Scientist: The target is an HTH merR-type domain-containing protein from Actinomycetota.

Target sequence: MTAPRYVLARRPEMQLDVFARRCGLHPDMVRRLVALGLLACSRDAGGQPMFEPSALATVARIQRLRRGLGLNYAAIGLVLDLLDRIDELESASRRRRTSLWTSTS

Starting binder: DEEEEEEEEDGLRIEAAARTMSRRQIRRILRLAYRAYNRANSNIAALEEEGDESAATRRLLREFRKLRRRALRIIRRFQAALDALEEEEEED

Co-folded model of the target and the binder:
Amino acid sequence: MTAPRYVLARRPEMQLDVFARRCGLHPDMVRRLVALGLLACSRDAGGQPMFEPSALATVARIQRLRRGLGLNYAAIGLVLDLLDRIDELESASRRRRTSLWTSTS
Amino acid sequence: DEEEEEEEEDGLRIEAAARTMSRRQIRRILRLAYRAYNRANSNIAALEEEGDESAATRRLLREFRKLRRRALRIIRRFQAALDALEEEEEED
């Protein structure tokens, strides 16, 4: 059962150790993914990395690419940079077209 | 300058990655890089065909063209790595 997603339904961010355990990775590997730009995180007031639950799906995608393609993390990073950027630009292009159709000048 | 720095960084990353990759793995990354290149091309062509001269459209074209150039550089470098591996194996 999912309550409203405002305050009560928002899932808490996870500290590095908790997040790494849920991914099945060593915390140092999670730090490496962040350093390589493959995984985004926020920082708490003390500068410690914090991870949203959606980051679990990101790690799963990275691991599928690693296993399915046999690529190392550096090669995966290059591919993901290209694919993520093209996704971003295509989304911006769709929003531009929607804005043209729905704009009140 | 910024694009030249990106090109140098990508080149170093590709050289590092290629040292641990087989021909099959390089072919797989090339397929993905070509997909990005082809998607960028299609978007550029569509925007050019629209002929819209708004600032938003010009920004999108600039960004798609930048992405196309980066994808092509990545393709060229991995293709060179693949060619080098094939030459080494022919000597066996």

Colleague: Every structure and outcome here is predicted; none is measured.

Scientist: Does mutating the binder's alanine 36 to lysine give the target a stronger partner?

Colleague: No, a far weaker one is predicted, so we keep the starting design. Ala36, in helix 2, rests against target Leu82. With lysine, the binder finds no reliable placement, probably because a long, charged side chain fits poorly against that hydrophobic surface.

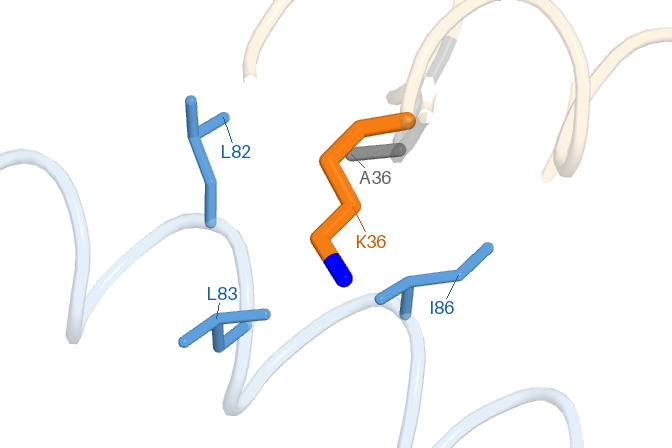
Alanine 36 to lysine near target Leu82, Leu83 and Ile86, with the old side chain gray, the new one orange and target residues blue. Throughout, dashed lines are the polar contacts of just the one model drawn; the discussion ignores those that don't recur across predictions.

Scientist: Should I prioritize leucine 32 to isoleucine?

Colleague: Yes, predicted binding rises, and this mutant becomes the incumbent. In helix 2, leucine contacts target Val79; isoleucine also reaches Leu69 and Leu83. Branching closer to the backbone seems to suit this hydrophobic patch. Binder Gln25 also gains contact with target Leu71.

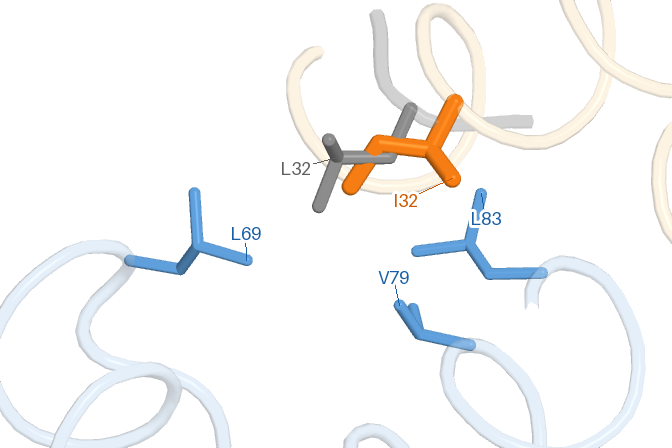
Leucine 32 to isoleucine, with target Leu69, Val79 and Leu83.

Scientist: Does alanine 56 to glutamate damage the interface?

Colleague: No, predicted binding holds, and the incumbent stays. Either residue at this helix 3 position lies against target Arg96, but glutamate forms no salt bridge despite its opposite charge. Binder Ala36 loses contact with target Leu82.

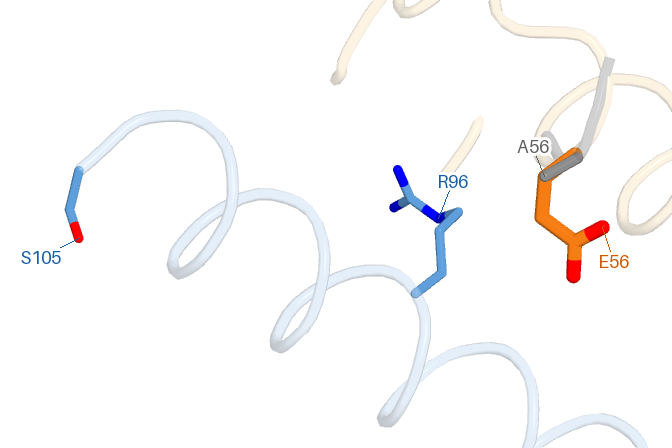
Alanine 56 to glutamate, with target Arg96 and Ser105.

Scientist: Will the target be bound less tightly after alanine 17 to glutamate and arginine 70 to glutamine?

Colleague: Yes, much less tightly, by prediction, with no dependable binding arrangement. In the incumbent, helix 1's Ala17 nestles against target Ala74 and Ala75, its backbone hydrogen-bonding to Asn72. Helix 3's Arg70 pairs with target Asp81. Crowding the former site or losing the latter salt bridge could be responsible.

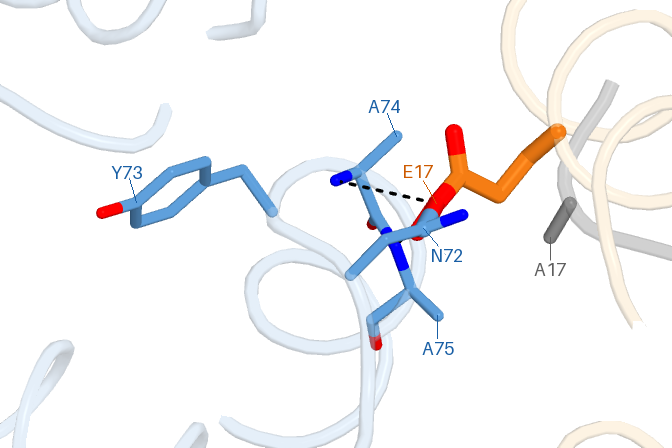
Alanine 17 to glutamate, with target Asn72, Tyr73, Ala74 and Ala75.

Scientist: Do asparagine 43 to aspartate, glutamate 50 to tyrosine and aspartate 52 to glycine make a stronger partner?

Colleague: No, a far weaker one is expected. In helix 2, Asn43's hydrogen bond to target Glu90 gives way to neighbouring negative charges, and Tyr50 loses glutamate's salt bridge to target Arg97. Both could hurt. Loop position 52 makes no lasting target contact either way.

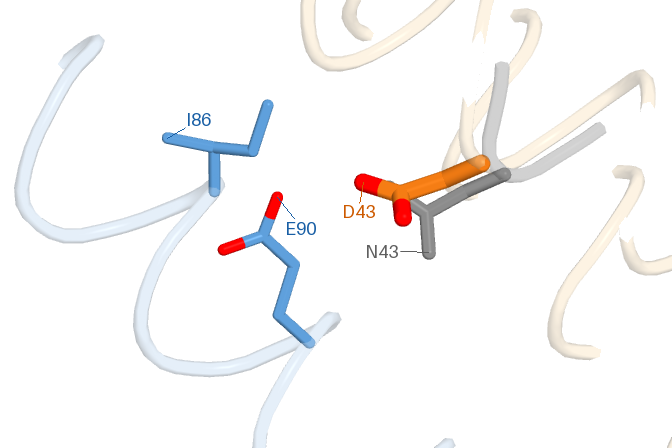
Asparagine 43 to aspartate, with target Ile86 and Glu90.

Scientist: Should I prioritize isoleucine 32 to lysine with arginine 39 to histidine?

Colleague: No, predicted binding falls steeply, and the binder's placement becomes uncertain. Lysine puts charge where isoleucine met a hydrophobic patch. Further along helix 2, Arg39 lay against target Ile86 and formed salt bridges with Asp87 and Glu90, which the shorter, mostly neutral histidine is unlikely to replace. Either mutation might suffice.

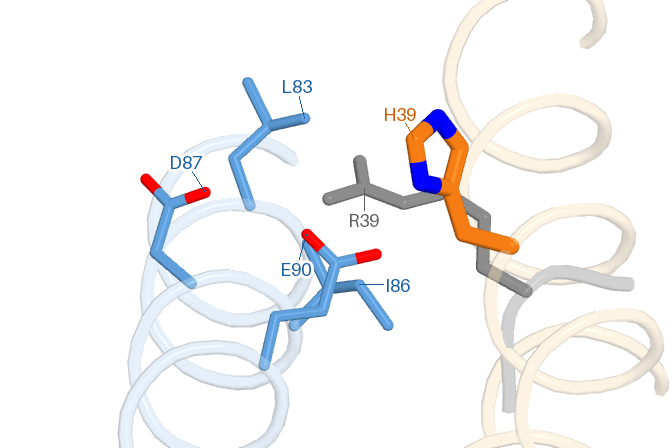
Arginine 39 to histidine, with target Leu83, Ile86, Asp87 and Glu90.

Scientist: Do arginine 13 to alanine, asparagine 43 to valine and glutamate 63 to glutamine damage the interface?

Colleague: Yes, predicted binding suffers badly. In helix 1, Ala13 still touches target Leu78 but loses arginine's salt bridge to Asp81 and hydrogen bond to the Gly77 backbone. Val43 cannot hydrogen-bond to target Glu90. In helix 3, Gln63 keeps contact with target Leu89 but loses the salt bridge to Arg85. These losses can't be weighed separately here.

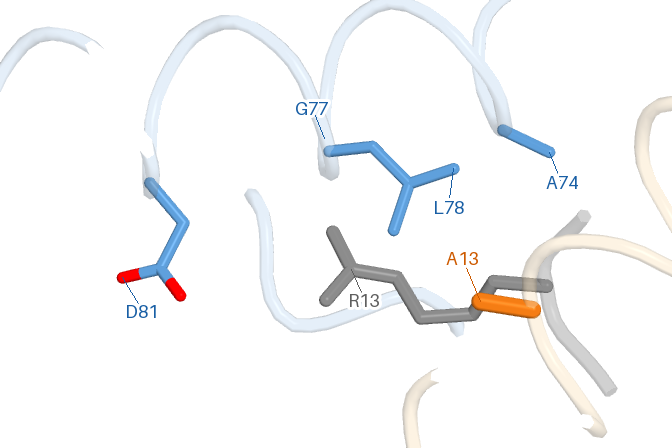
Arginine 13 to alanine, with target Ala74, Gly77, Leu78 and Asp81.

Scientist: Will the target be bound less tightly after arginine 28 to glycine?

Colleague: No, about equally tightly in the prediction, so the incumbent stands. Helix 2's Arg28 leans on target Leu69 and hydrogen-bonds to its backbone; glycine only grazes it. Binder Arg13 also loses its bond to target Gly77. Apparently these contacts are dispensable.

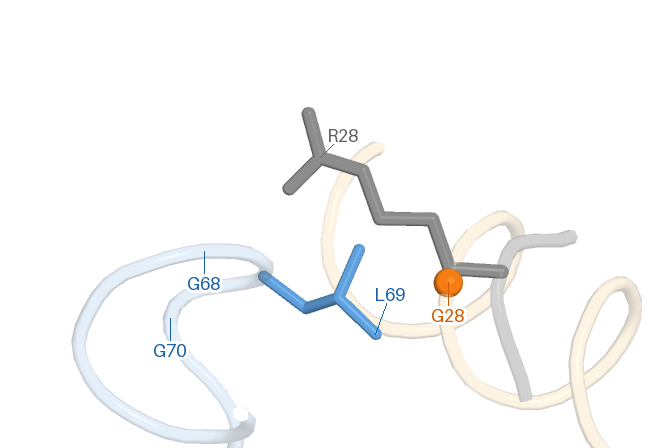
Arginine 28 to glycine, with target Gly68, Leu69 and Gly70.

Scientist: Do alanine 33 to phenylalanine and isoleucine 74 to leucine make a stronger partner?

Colleague: Yes, a stronger one is predicted, and it becomes the incumbent. In helix 2, Ala33 hardly reaches target Leu82, whereas phenylalanine covers Leu78, Val79 and Leu82. In helix 3, Leu74 keeps target Leu82 and adds Leu78, while binder Ala71 also meets Leu82. Fuller hydrophobic burial probably helps, though the credit belongs to the pair.

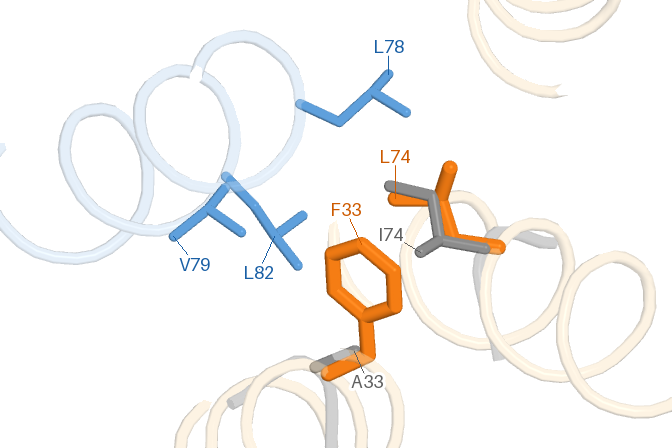
Alanine 33 to phenylalanine and isoleucine 74 to leucine, with target Leu78, Val79 and Leu82.

Scientist: Should I prioritize glutamate 63 to alanine with glutamate 87 to alanine?

Colleague: There's no particular reason to; predicted binding is about unchanged, so neither is kept. Ala63 still touches target Leu89, and losing the salt bridge to Arg85 seems to cost little. Position 87, also in helix 3, has no persistent target contact before or after.

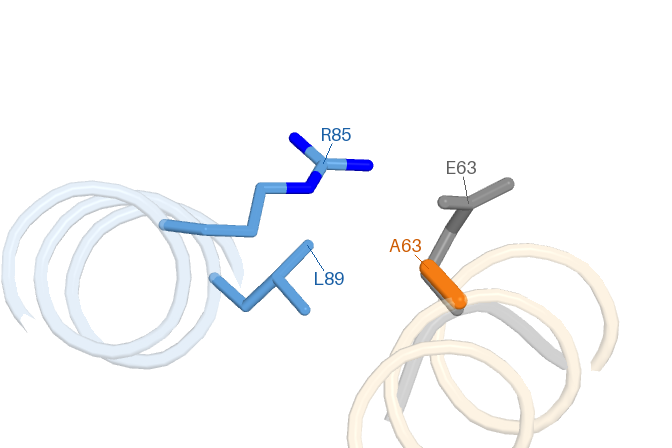
Glutamate 63 to alanine, with target Arg85 and Leu89.

Scientist: Do arginine 13 to lysine and phenylalanine 64 to leucine damage the interface?

Colleague: No, binding is expected to hold, and the incumbent remains. Lysine loses the bond to target Gly77 but preserves the Leu78 contact and Asp81 salt bridge, suggesting those matter more. In helix 3, the smaller Leu64 keeps target Leu89 while letting go of Ile86 and Glu90.

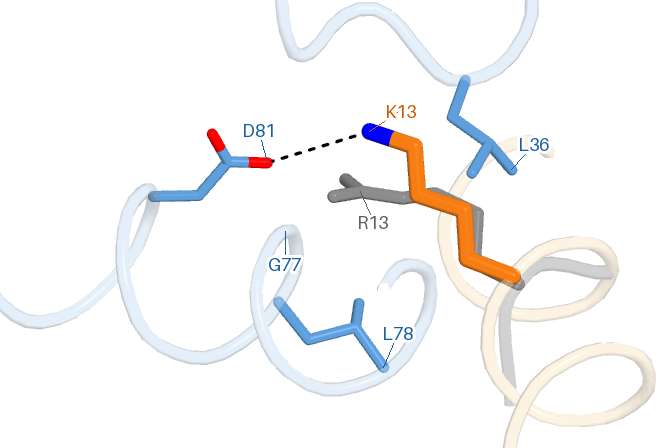
Arginine 13 to lysine, with target Leu36, Gly77, Leu78 and Asp81.

Scientist: Will the target be bound less tightly after arginine 13 to aspartate, glutamate 63 to isoleucine and leucine 67 to asparagine?

Colleague: Yes, far less tightly, the predictions say, with no trustworthy arrangement of the complex. Asp13 would face the like charge of target Asp81. In helix 3, polar asparagine replaces a leucine lying against target Leu82, Arg85 and Ile86. Both are suspects. Ile63 gives up a salt bridge that seemed expendable, although its bulk could matter.

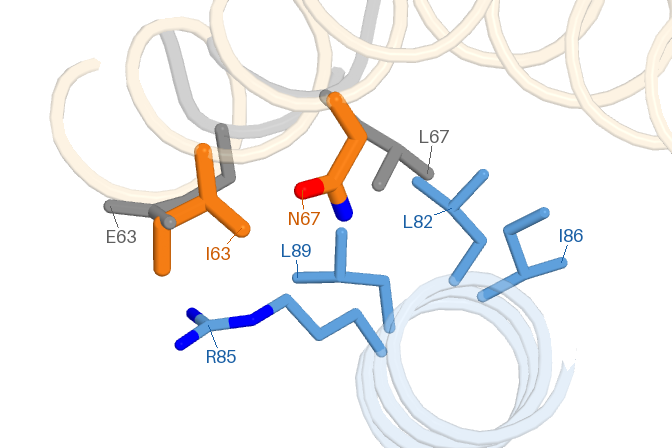
Leucine 67 to asparagine and glutamate 63 to isoleucine, with target Leu82, Arg85, Ile86 and Leu89.

Scientist: Do glutamine 25 to phenylalanine, isoleucine 29 to phenylalanine and asparagine 43 to histidine make a stronger partner?

Colleague: No, a much weaker one is predicted. In helix 2, Phe25 loses glutamine's hydrogen bond to the target's Gly70 backbone. Phe29 keeps isoleucine's contacts with target Leu71, Ala75 and Val79, and His43 still bonds to target Glu90. Binder Ala17 and Met21 lose contacts, so the rings may nudge that region away.

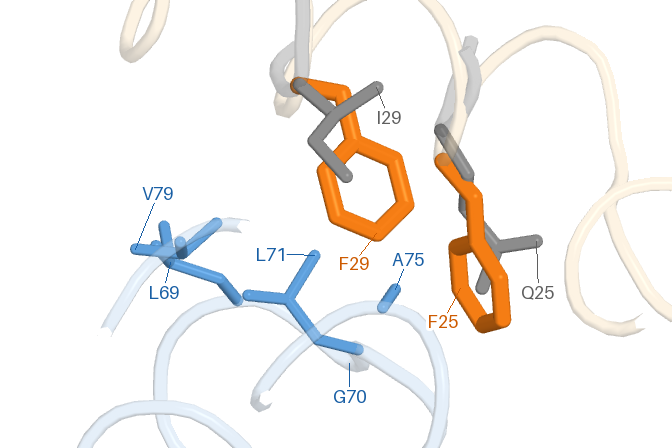
Isoleucine 29 and glutamine 25 to phenylalanine, with target Leu69, Gly70, Leu71, Ala75 and Val79.

Scientist: Should I prioritize glutamine 25 to tyrosine with isoleucine 29 to methionine?

Colleague: No, predicted binding drops sharply. Met29 retains isoleucine's partners, but Tyr25 touches target Gly70 without hydrogen-bonding, and binder Ile32 loses target Leu69. The missing backbone bond is a plausible cause in both mutants, though position 29 changes each time too.

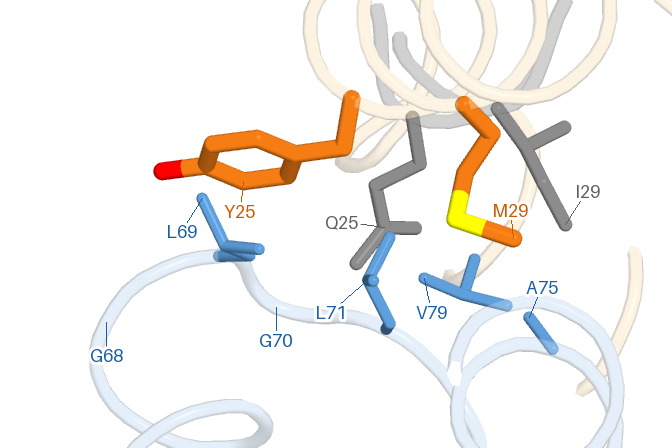
Isoleucine 29 to methionine and glutamine 25 to tyrosine, with target Gly68, Leu69, Gly70, Leu71, Ala75 and Val79.

Scientist: Do alanine 17 to tyrosine and methionine 21 to phenylalanine damage the interface?

Colleague: Yes, severely, according to the prediction. Tyr17 still meets target Ala74 and Ala75, and Phe21, in the loop, still meets Ala75. But position 17's backbone bond to target Asn72 disappears, and binder Ile29 loses target Ala75 and Val79. The added bulk may prop the surfaces apart.

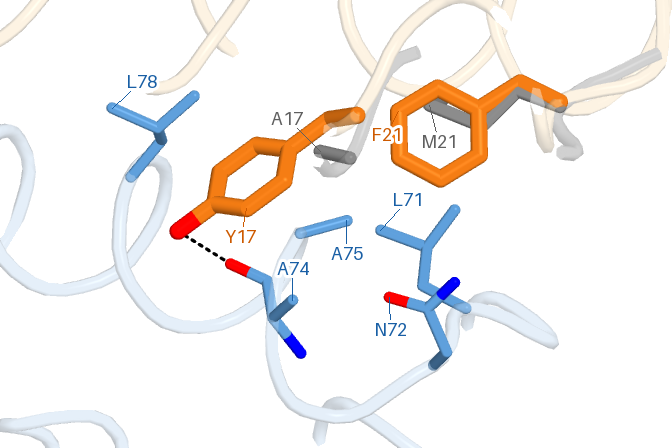
Alanine 17 to tyrosine and methionine 21 to phenylalanine, with target Leu71, Asn72, Ala74, Ala75 and Leu78.

Scientist: Will the target be bound less tightly after arginine 13 to serine, arginine 28 to histidine and phenylalanine 78 to leucine?

Colleague: Yes, predicted binding is far looser. Ser13 loses all of arginine's steady contacts, and shortening binder Phe78, in helix 3, removes its contact with target Leu78. Those seem likelier causes than His28, which loses only the apparently dispensable backbone bond to target Leu69.

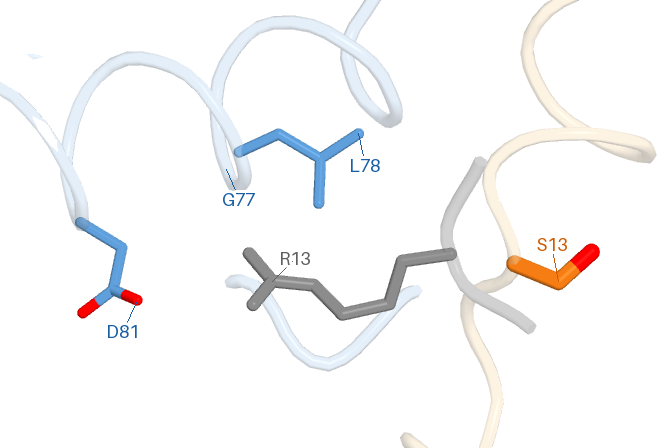
Arginine 13 to serine, with target Gly77, Leu78 and Asp81.

Scientist: Do arginine 28 to glycine, leucine 67 to threonine and alanine 81 to histidine make a stronger partner?

Colleague: Yes, a stronger one is predicted, making this the incumbent. The contacts don't explain why. Gly28 only brushes target Leu69, Thr67 keeps target Ile86 but loses Leu82 and Arg85, and helix 3's position 81 has no stable target contact either way. Gly28 alone was neutral earlier, and no individual mutation can take the credit.

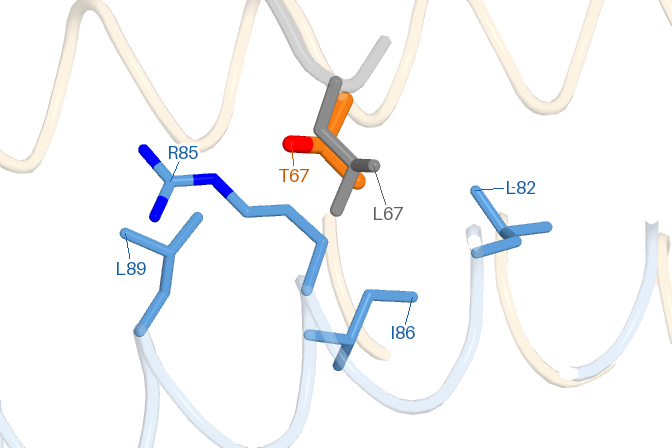
Leucine 67 to threonine, with target Leu82, Arg85, Ile86 and Leu89.

Scientist: Should I prioritize arginine 13 to asparagine with glutamine 25 to arginine?

Colleague: No, predicted binding falls, so the incumbent stays. Arg25 preserves the hydrogen bond to target Gly70. Asn13 still touches target Leu78 but loses the Gly77 bond and Asp81 salt bridge, making the missing charge the likelier cause.

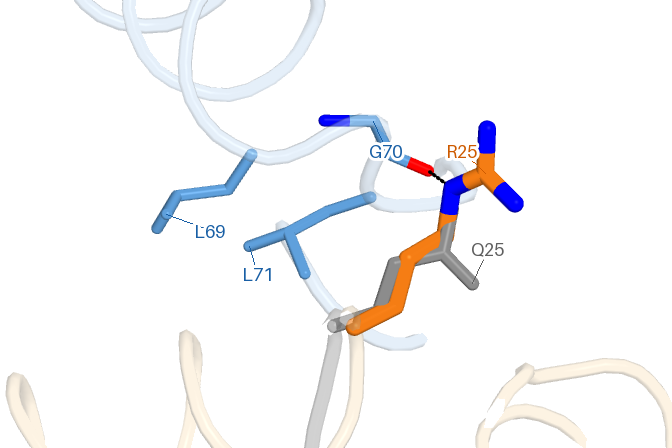
Glutamine 25 to arginine, with target Leu69, Gly70 and Leu71.

Scientist: Which design is best overall?

Colleague: The one carrying Gly28, Ile32, Phe33, Thr67, Leu74 and His81, predicted to bind far better than the start: DEEEEEEEEDGLRIEAAARTMSRRQIRGILRIFYRAYNRANSNIAALEEEGDESAATRRLLREFRKTRRRALRLIRRFQAHLDALEEEEEED

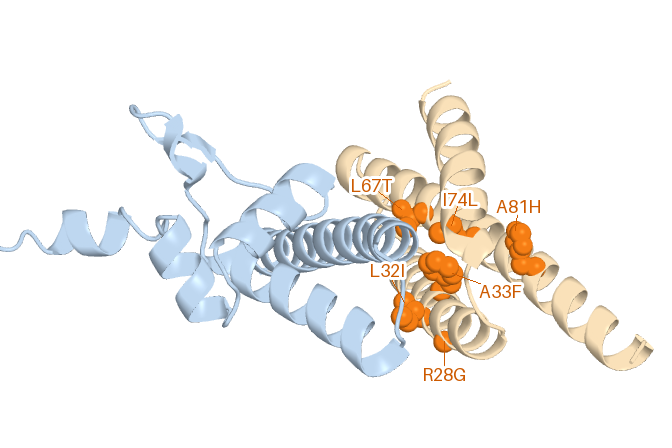
The final complex, with the target pale blue, the binder pale orange and side chains that differ from the start as orange spheres.

Scientist: What does this target want from a binder?

Colleague: The predictions favor hydrophobic coverage of target Leu69, Leu78, Val79, Leu82 and Leu83, supplied by binder Ile32, Phe33 and Leu74, with Ile29 and Phe78 alongside. Binder position 36, and probably 17, should stay small.

Around that core, they favor arginine or lysine at binder position 13 and Arg70 facing target Asp81, Arg39 facing target Asp87 and Glu90, and hydrogen-bond donors at binder positions 25 and 43 for the target's Gly70 backbone and Glu90. These preferences are less certain, since they come from combined mutations. Binder positions 28, 56, 63 and 64 tolerate some change.

They disfavor charges in the hydrophobic core, acidic residues facing target Asp81 or Glu90, and aromatic rings crowding the stretch from target Gly70 to Ala75.